Q: The target is a bacterial transcription regulator, an AsnC/Lrp ligand binding domain-containing protein.

Target sequence: MNVAFLLLTLDGNTPAQVAREARNLPGVSEVYATLGPYDVVVVARTELSRDIPALADRLRKIHGVAQVVTCVAV

Starting antibody Fv, numbered sequentially along each chain: VH: EVQLVESGGGLVKPGGSLKLSCAASGFTFSNYYMSWVRQTPEKRLEWVAMISARLGYTYYPDSVKGRFTISRDNAKNTLYLQMSSLRSEDTAMYYCARHLRNLALAYWGQGTLVTVSA VL: DIQMTQSPASQSASLGESVTITCLASQTIDNELAWYQQKPGKSPQLLIYAASILMDGVPSRFSGSGSGTKFSFKISSLQAEDFVSYYCQQYDSFPFTFGGGTKLEIK

Predicted complex (target, then binder):
């Protein structure tokens, strides 16, 4: 099981709406709206390591997501 | 210190137009979502527009959509609200507000009064 | 649209008492709820965001709680300056909407 933290910055939309959309994506286990350098944090748990960059690409397509930074747990 | 100063309010007849400005200082303007919120004579608060920090995405309630346009000039640290097809129910104190990045409305100006009357 | 029903519309109380104001959302807004204070002739001031997180400098006698659809705002040990108006607001979904307000009056 691969674990990653995907850190989102927004420029558009609300963190709550982005979080709601993110929760529906495969591999997403938790989503938090945050106050700090990032606006939304996504916790992902996937069977295949290649599913992490695929999830990041899907997150980038959500309206208002400006940046996705991926931190893979080791 | 964060400062927001609205201007451009006044008396206008129904069907008229008015452009509000909000001068911002004391923070990096381009990092924050900005909104306009109005307070009616009955003291009800209504959110009327929001604009994102850099890409300029805009959002409106149905009551003003198509009549109001929010815009920003990040080089001048200024927020605008262009109002057209004004109605008597648009009479309110209009506040410029800065979001807590993109959450609640953390800082508010003192407001500018718009009166729409025949 | 998410309707915010704030109650009571007005409340009388004495110095040193505690009061609770309630907001009901017509659908879940998780914890995306703010509370504002407005003194007469002044603009609103954010006191609480995320239902329960106090802004810096807000006295600890103010508190907020709730999630989902029901939210409470409490002032313990009322001070003279607290007898003003309060509003809740959801920022979960567009359009953002406010409660109708509560005017707190000294008895």
């Amino acid at each position: 099981m691969n674990v990653a933290f995907l850190l989102l910055t927004l420029d558009g939309n609300t963190p709550a709406q982005v979080a709601r959309e993110a929760r529906n994506l495969p591999g997403v286990s938790e989503v938090y709206a945050t106050l700090g350098p990032y606006d939304v944090v996504v916790v992902a748990r996937t069977e295949l390591s290649r599913d992490i960059p695929a999830l990041a690409d899907r997150l980038r397509k959500i309206h208002g997501v400006a940046q996705v930074v991926t931190c893979v747990a080791v | 210190e964060v400062q927001l100063v609205e201007s451009g309010g006044g008396l206008v007849k129904p069907g008229g137009s008015l452009k509000l400005s909000c001068a911002a200082s004391g923070f990096t303007f381009s990092n924050y979502y900005m909104s306009w919120v109005r307070q009616t004579p009955e003291k009800r608060l209504e959110w009327v527009a929001m604009i994102s920090a850099r890409l300029g995405y805009t959002y409106y309630p149905d009551s003003v959509k198509g009549r109001f346009t929010i815009s920003r000039d990040n080089a001048k640290n200024t927020l605008y609200l262009q109002m057209s097809s004004l109605r008597s129910e648009d009479t309110a104190m209009y506040y410029c507000a800065r979001h807590l990045r993109n959450l609640a409305l953390a800082y508010w100006g003192q407001g500018t009064l718009v009166t729409v009357s025949a | 649209d998410i309707q915010m029903t704030q109650s009571p519309a007005s409340q009388s109380a004495s110095l040193g008492e505690s009061v609770t104001i309630t907001c009901l959302a017509s659908q879940t807004i998780d914890n995306e709820l703010a509370w504002y204070q407005q003194k007469p002739g002044k603009s609103p001031q954010l006191l609480i965001y995320a239902a329960s997180i106090l802004m810096d400098g807000v006295p600890s006698r103010f508190s907020g709680s709730g999630s989902g659809t029901k939210f409470s705002f409490k002032i313990s040990s009322l001070q003279a300056e607290d007898f003003v108006s309060y509003y809740c607001q959801q920022y979960d979904s567009f359009p953002f909407t406010f409660g109708g307000g509560t005017k707190l009056e000294i008895k």

A: All structures and outcomes here come from computation, not experiment.

Q: Do heavy L55→F and Y59→M together make predicted binding stronger or weaker?

A: Much weaker, so the starting design remains the running best. In CDR-H2, F55 keeps leucine's contacts with target D11. M59, however, loses tyrosine's packing against target G12 and its hydrogen bonds to H63 and the N13 backbone. Methionine has no hydroxyl, which plausibly matters, though neither mutation is tested alone.

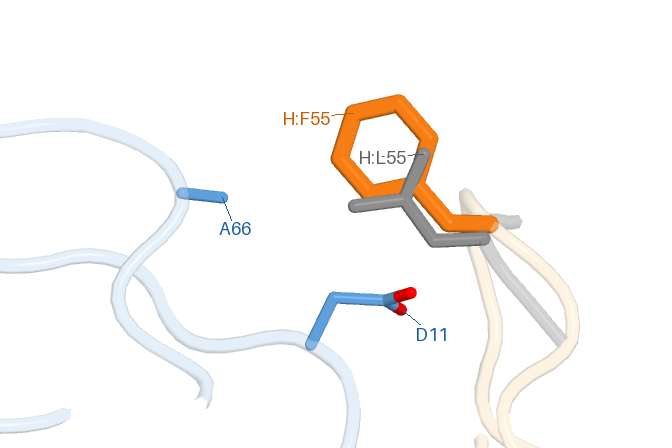
Heavy L55→F near target D11 and A66, with the old side chain gray, the new one orange and target residues blue. The close-ups each come from a single predicted structure, whose polar contacts are dashed; a bond that most other predictions lack is treated as absent in the text.

Q: How do heavy R54→K and light D30→E affect the modelled bound state?

A: They stabilise it, and this variant becomes the running best. Heavy position 54 bonds to target D11 through its backbone either way. In CDR-L1, D30 only grazes the target's helical R20 and R23, whereas E30 forms a salt bridge with R23. Glutamate's extra reach may explain the gain, but the two mutations cannot be separated.

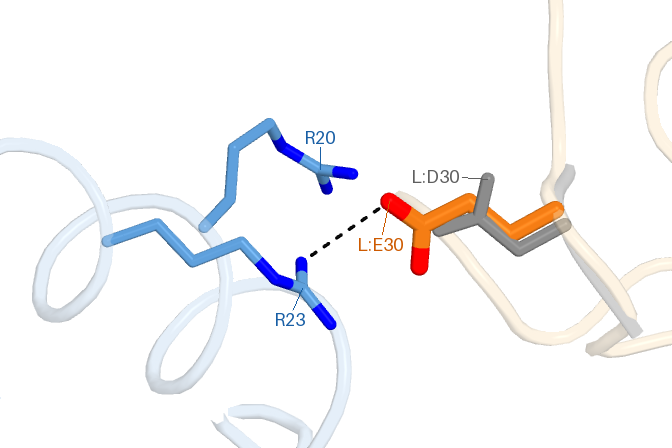
Light D30→E beside target R20 and R23.

Q: Is predicted binding better after heavy L55→R, or not?

A: No, it is far worse than for the running best. Leucine rests against target D11 and bonds to it through the backbone. Arginine might seem a natural partner for aspartate, but the variant has no reliable placement, so its contacts are unknown.

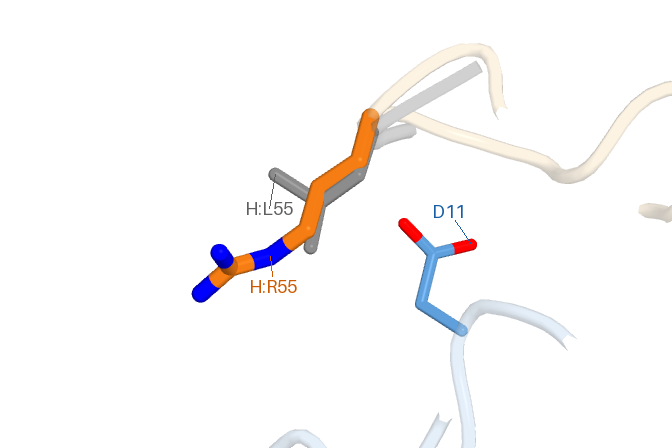
Heavy L55→R near target D11, overlaid on the earlier design's pose.

Q: Up, down or flat: where does heavy L100→T send predicted binding?

A: Sharply down. L100, in CDR-H3, lies against L35 in a target loop, and with threonine the docking becomes uncertain. A shorter, more polar side chain probably covers that hydrophobic residue poorly.

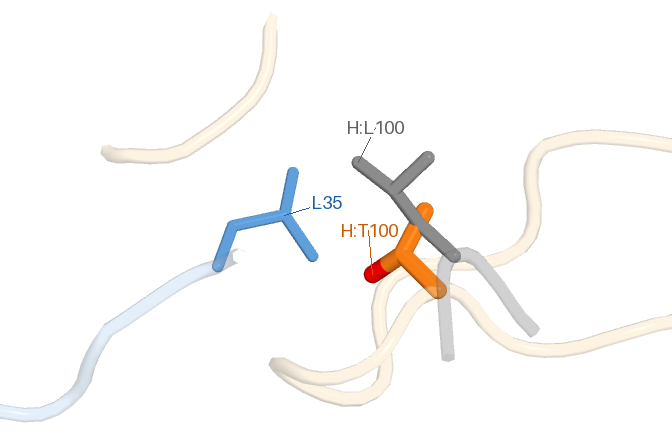
Heavy L100→T near target L35, superimposed on the earlier pose.

Q: Does the heavy R101→S variant gain or lose predicted affinity?

A: It loses a great deal. In the running best, R101 lies against target D39, forms a salt bridge with it and hydrogen-bonds to the L10 backbone. No dependable pose emerges with serine, which lacks the length and charge those contacts seem to need.

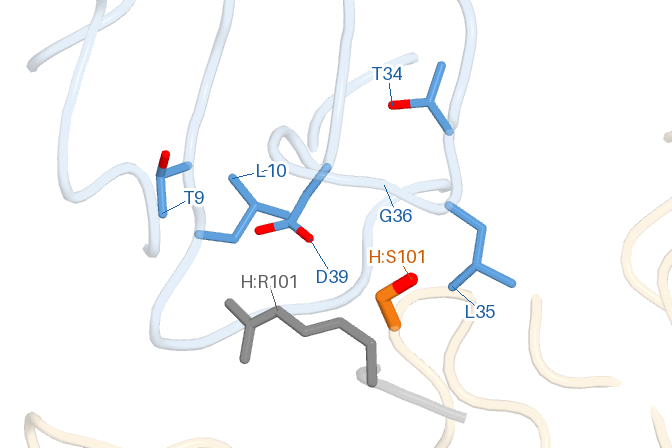
Heavy R101→S on the earlier pose, with target T9, L10, L35 and D39 among the residues shown.

Q: With heavy L55→K, is binding expected to be stronger or weaker?

A: Much weaker. Lysine keeps the backbone bond and packing with target D11, and adds packing and a backbone hydrogen bond at target L10 and a salt bridge with D39. These occur in a different pose, however, so they are not simple additions to the old interface. As with arginine, a positive charge here seems to unsettle the original fit.

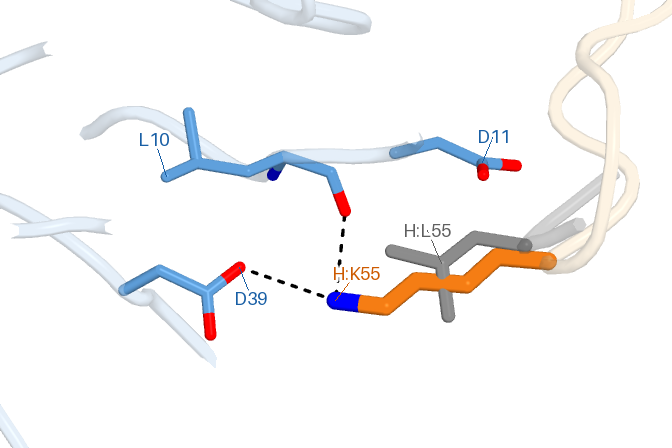
Heavy L55→K with target L10, D11 and D39, the old binder overlaid on the new pose.

Q: What do heavy Y33→P and L100→V do to the modelled bound state?

A: They destabilise it greatly. Y33, in CDR-H1, covers target D11 and G12 and hydrogen-bonds to the G12 and N13 backbone; proline merely brushes D11. Valine loses leucine's contact with target L35, probably by being too short. Neighbouring contacts rearrange, and either mutation could be responsible.

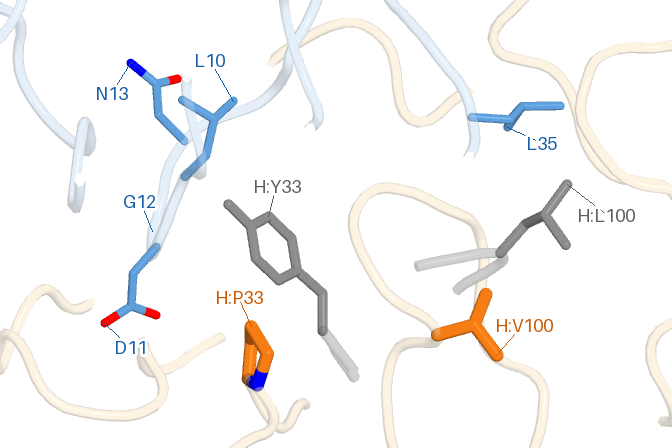
Heavy Y33→P and L100→V with target L10, D11, G12, N13 and L35.

Q: Do heavy S52→N and A53→K improve predicted binding?

A: No, they make it far worse. S52 and the A53 backbone both hydrogen-bond to target D11, while neither replacement holds a lasting target contact. The larger side chains may crowd the loop that cradles this aspartate.

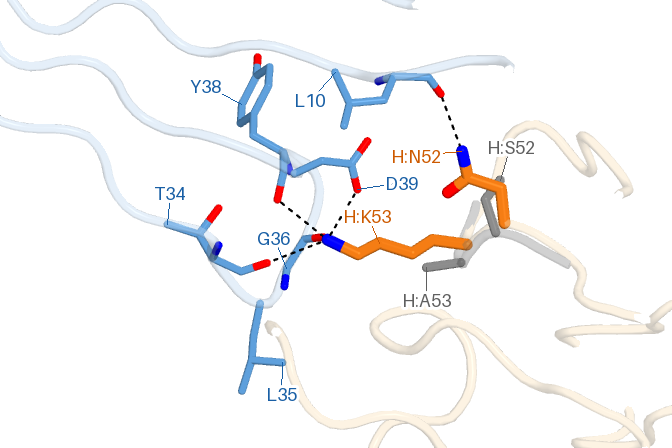
Heavy S52→N and A53→K with target residues including L10, L35 and D39, the old binder overlaid on the new pose.

Q: Does light F94→H move predicted binding up, down or not at all?

A: Down. In CDR-L3, histidine sits against target N13 and T14 just as phenylalanine does, and light E30 even gains a salt bridge with target R20. The contacts do not explain the drop; perhaps a smaller, more polar ring fits less snugly.

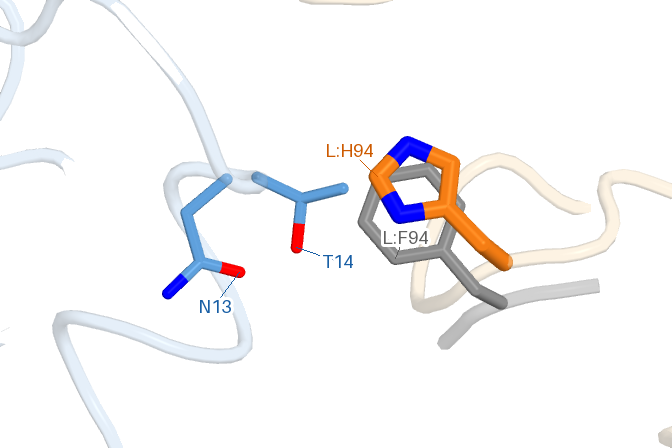
Light F94→H beside target N13 and T14.

Q: Is predicted affinity gained or lost with light Y91→T?

A: Lost. Both side chains only skim target T14. Elsewhere, heavy Y33 stops packing against target G12, and heavy Y59 switches its backbone partner from target N13 to G12. The ring may therefore support the binding site indirectly.

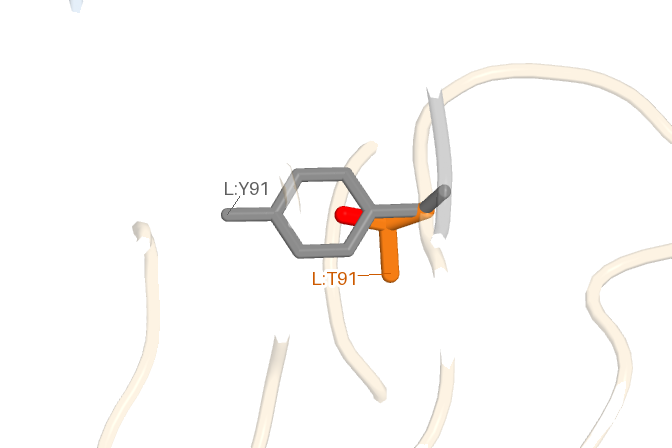
Light Y91→T, with no target residue near enough to show.

Q: Stronger or weaker: what is predicted for light F94→L?

A: Much weaker. Phenylalanine lies against target N13 and T14, but the leucine variant cannot be placed with confidence. Histidine costs less, suggesting that a flat ring matters more here than hydrophobicity alone.

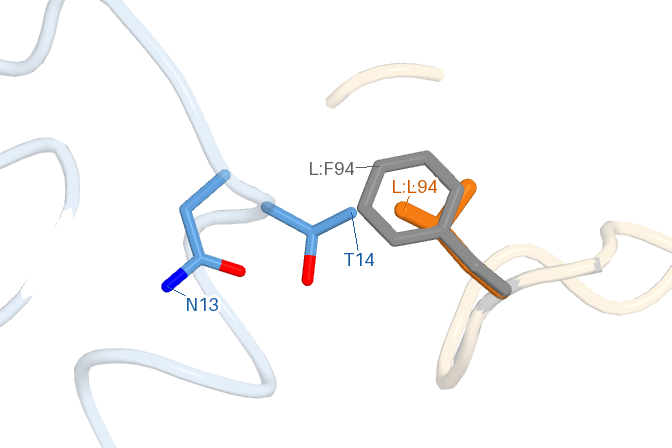
Light F94→L near target N13 and T14, overlaid on the earlier pose.

Q: How does the modelled bound state respond to heavy L100→D and R101→N?

A: It is strongly destabilised, leaving no trustworthy pose. The original residues meet target L35 and D39, respectively. The mutations offer a charge to the hydrophobic leucine and withdraw the charge that complements the aspartate, so both are plausible liabilities.

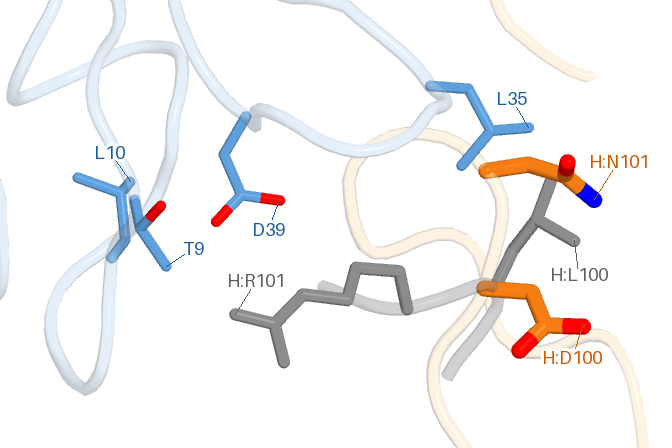
Heavy L100→D and R101→N with target T9, L10, L35 and D39, on the earlier pose.

Q: Is binding predicted to be better after heavy Y33→M?

A: No, far worse. Methionine makes no persistent target contact, giving up tyrosine's packing and hydrogen bonds along target D11 to N13. Heavy M50 now meets target G12, yet other contacts with the loop fall away. This position seems to need tyrosine's ring and hydroxyl, which proline also lacks.

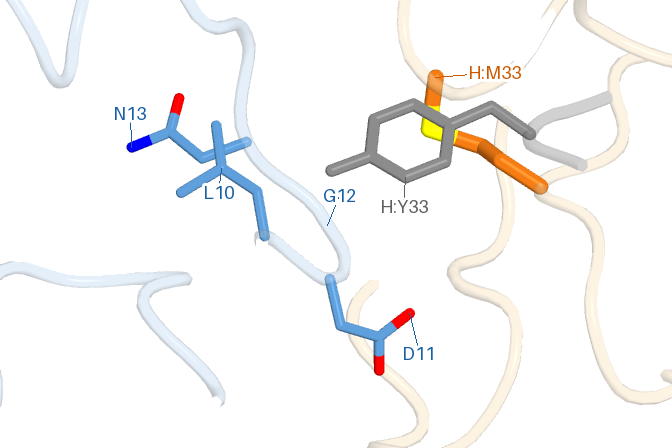
Heavy Y33→M with target L10, D11, G12 and N13.

Q: Up, down or flat for predicted binding with light E32→M?

A: Up, and this variant becomes the running best. Both side chains rest against A16 on the target's helix, so no new contact explains the gain. Methionine probably suits alanine's methyl group better, since burying glutamate's charge there would be costly.

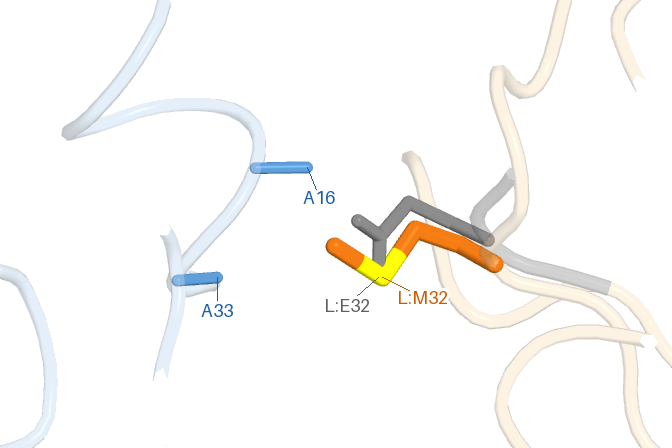
Light E32→M near target A16 and A33.

Q: Do heavy L103→N and light F94→N raise or lower predicted affinity?

A: They lower it greatly, and the binding geometry becomes uncertain. Heavy L103 spans target P15 and L35, while light F94 covers target N13 and T14. Polar asparagines probably cannot replace those nonpolar surfaces, though each mutation's share is unknown.

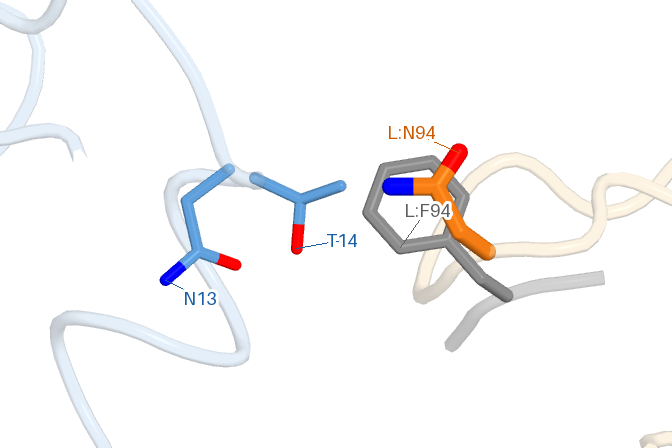
Light F94→N beside target N13 and T14.

Q: Is predicted binding stronger or weaker with heavy L55→I and Y57→S?

A: Much weaker. Isoleucine preserves the contacts with target D11, but serine only grazes target G12, where tyrosine lies against both G12 and H63. Heavy R101 also loses its bond to the target L10 backbone. The missing ring is a likely cause, although isoleucine may contribute.

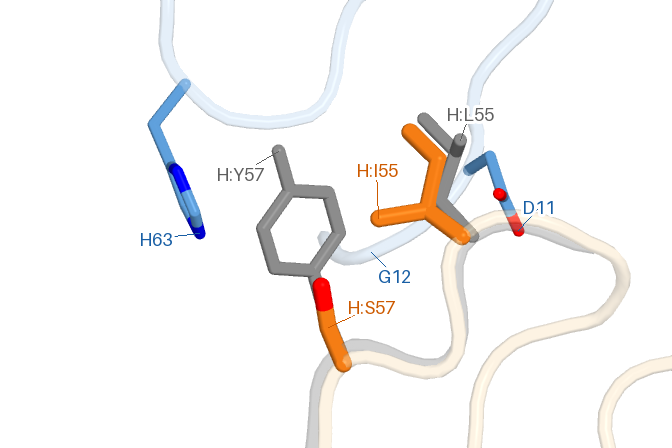
Heavy L55→I and Y57→S with target D11, G12 and H63.

Q: Which design is best overall?

A: The one carrying heavy R54→K, light D30→E and light E32→M. It has a confidently modelled interface and is predicted to bind far better than the starting design.

Final sequence: VH: EVQLVESGGGLVKPGGSLKLSCAASGFTFSNYYMSWVRQTPEKRLEWVAMISAKLGYTYYPDSVKGRFTISRDNAKNTLYLQMSSLRSEDTAMYYCARHLRNLALAYWGQGTLVTVSA VL: DIQMTQSPASQSASLGESVTITCLASQTIENMLAWYQQKPGKSPQLLIYAASILMDGVPSRFSGSGSGTKFSFKISSLQAEDFVSYYCQQYDSFPFTFGGGTKLEIK

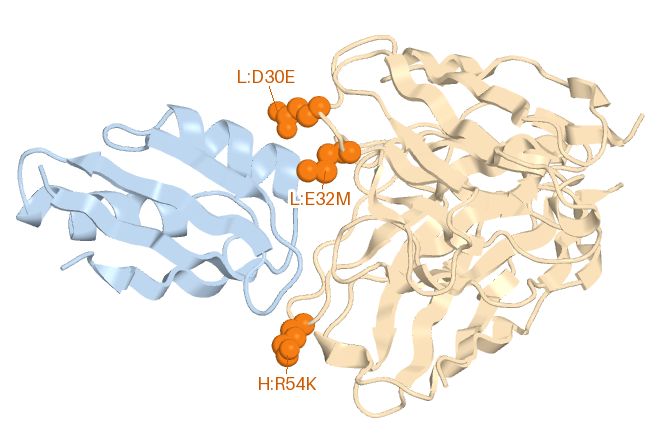
The final complex, with the target pale blue, the binder pale orange and side chains that differ from the start as orange spheres.

Q: What does this target want from a binder?

A: The predictions favor a close grip on the target's D11 to T14 stretch: tyrosines at heavy 33, 57 and 59, phenylalanine at light 94, and a CDR-H2 loop that bonds to D11, with small residues at heavy 52 and 53 and leucine at 55. Light Y91 appears to provide support.

They also favor leucines at heavy 100 and 103 against target L35, and arginine at heavy 101 for target D39. Along the target's helix, they favor nonpolar methionine at light 32 against A16, and acidic residues at light 30 and 92 facing R23 and R20.

The changes to avoid, by these predictions, are removing those aromatic rings, shortening the CDR-H3 leucines or making them polar, losing the charge at heavy 101, enlarging heavy 52 and 53 together, and putting a positive charge at heavy 55.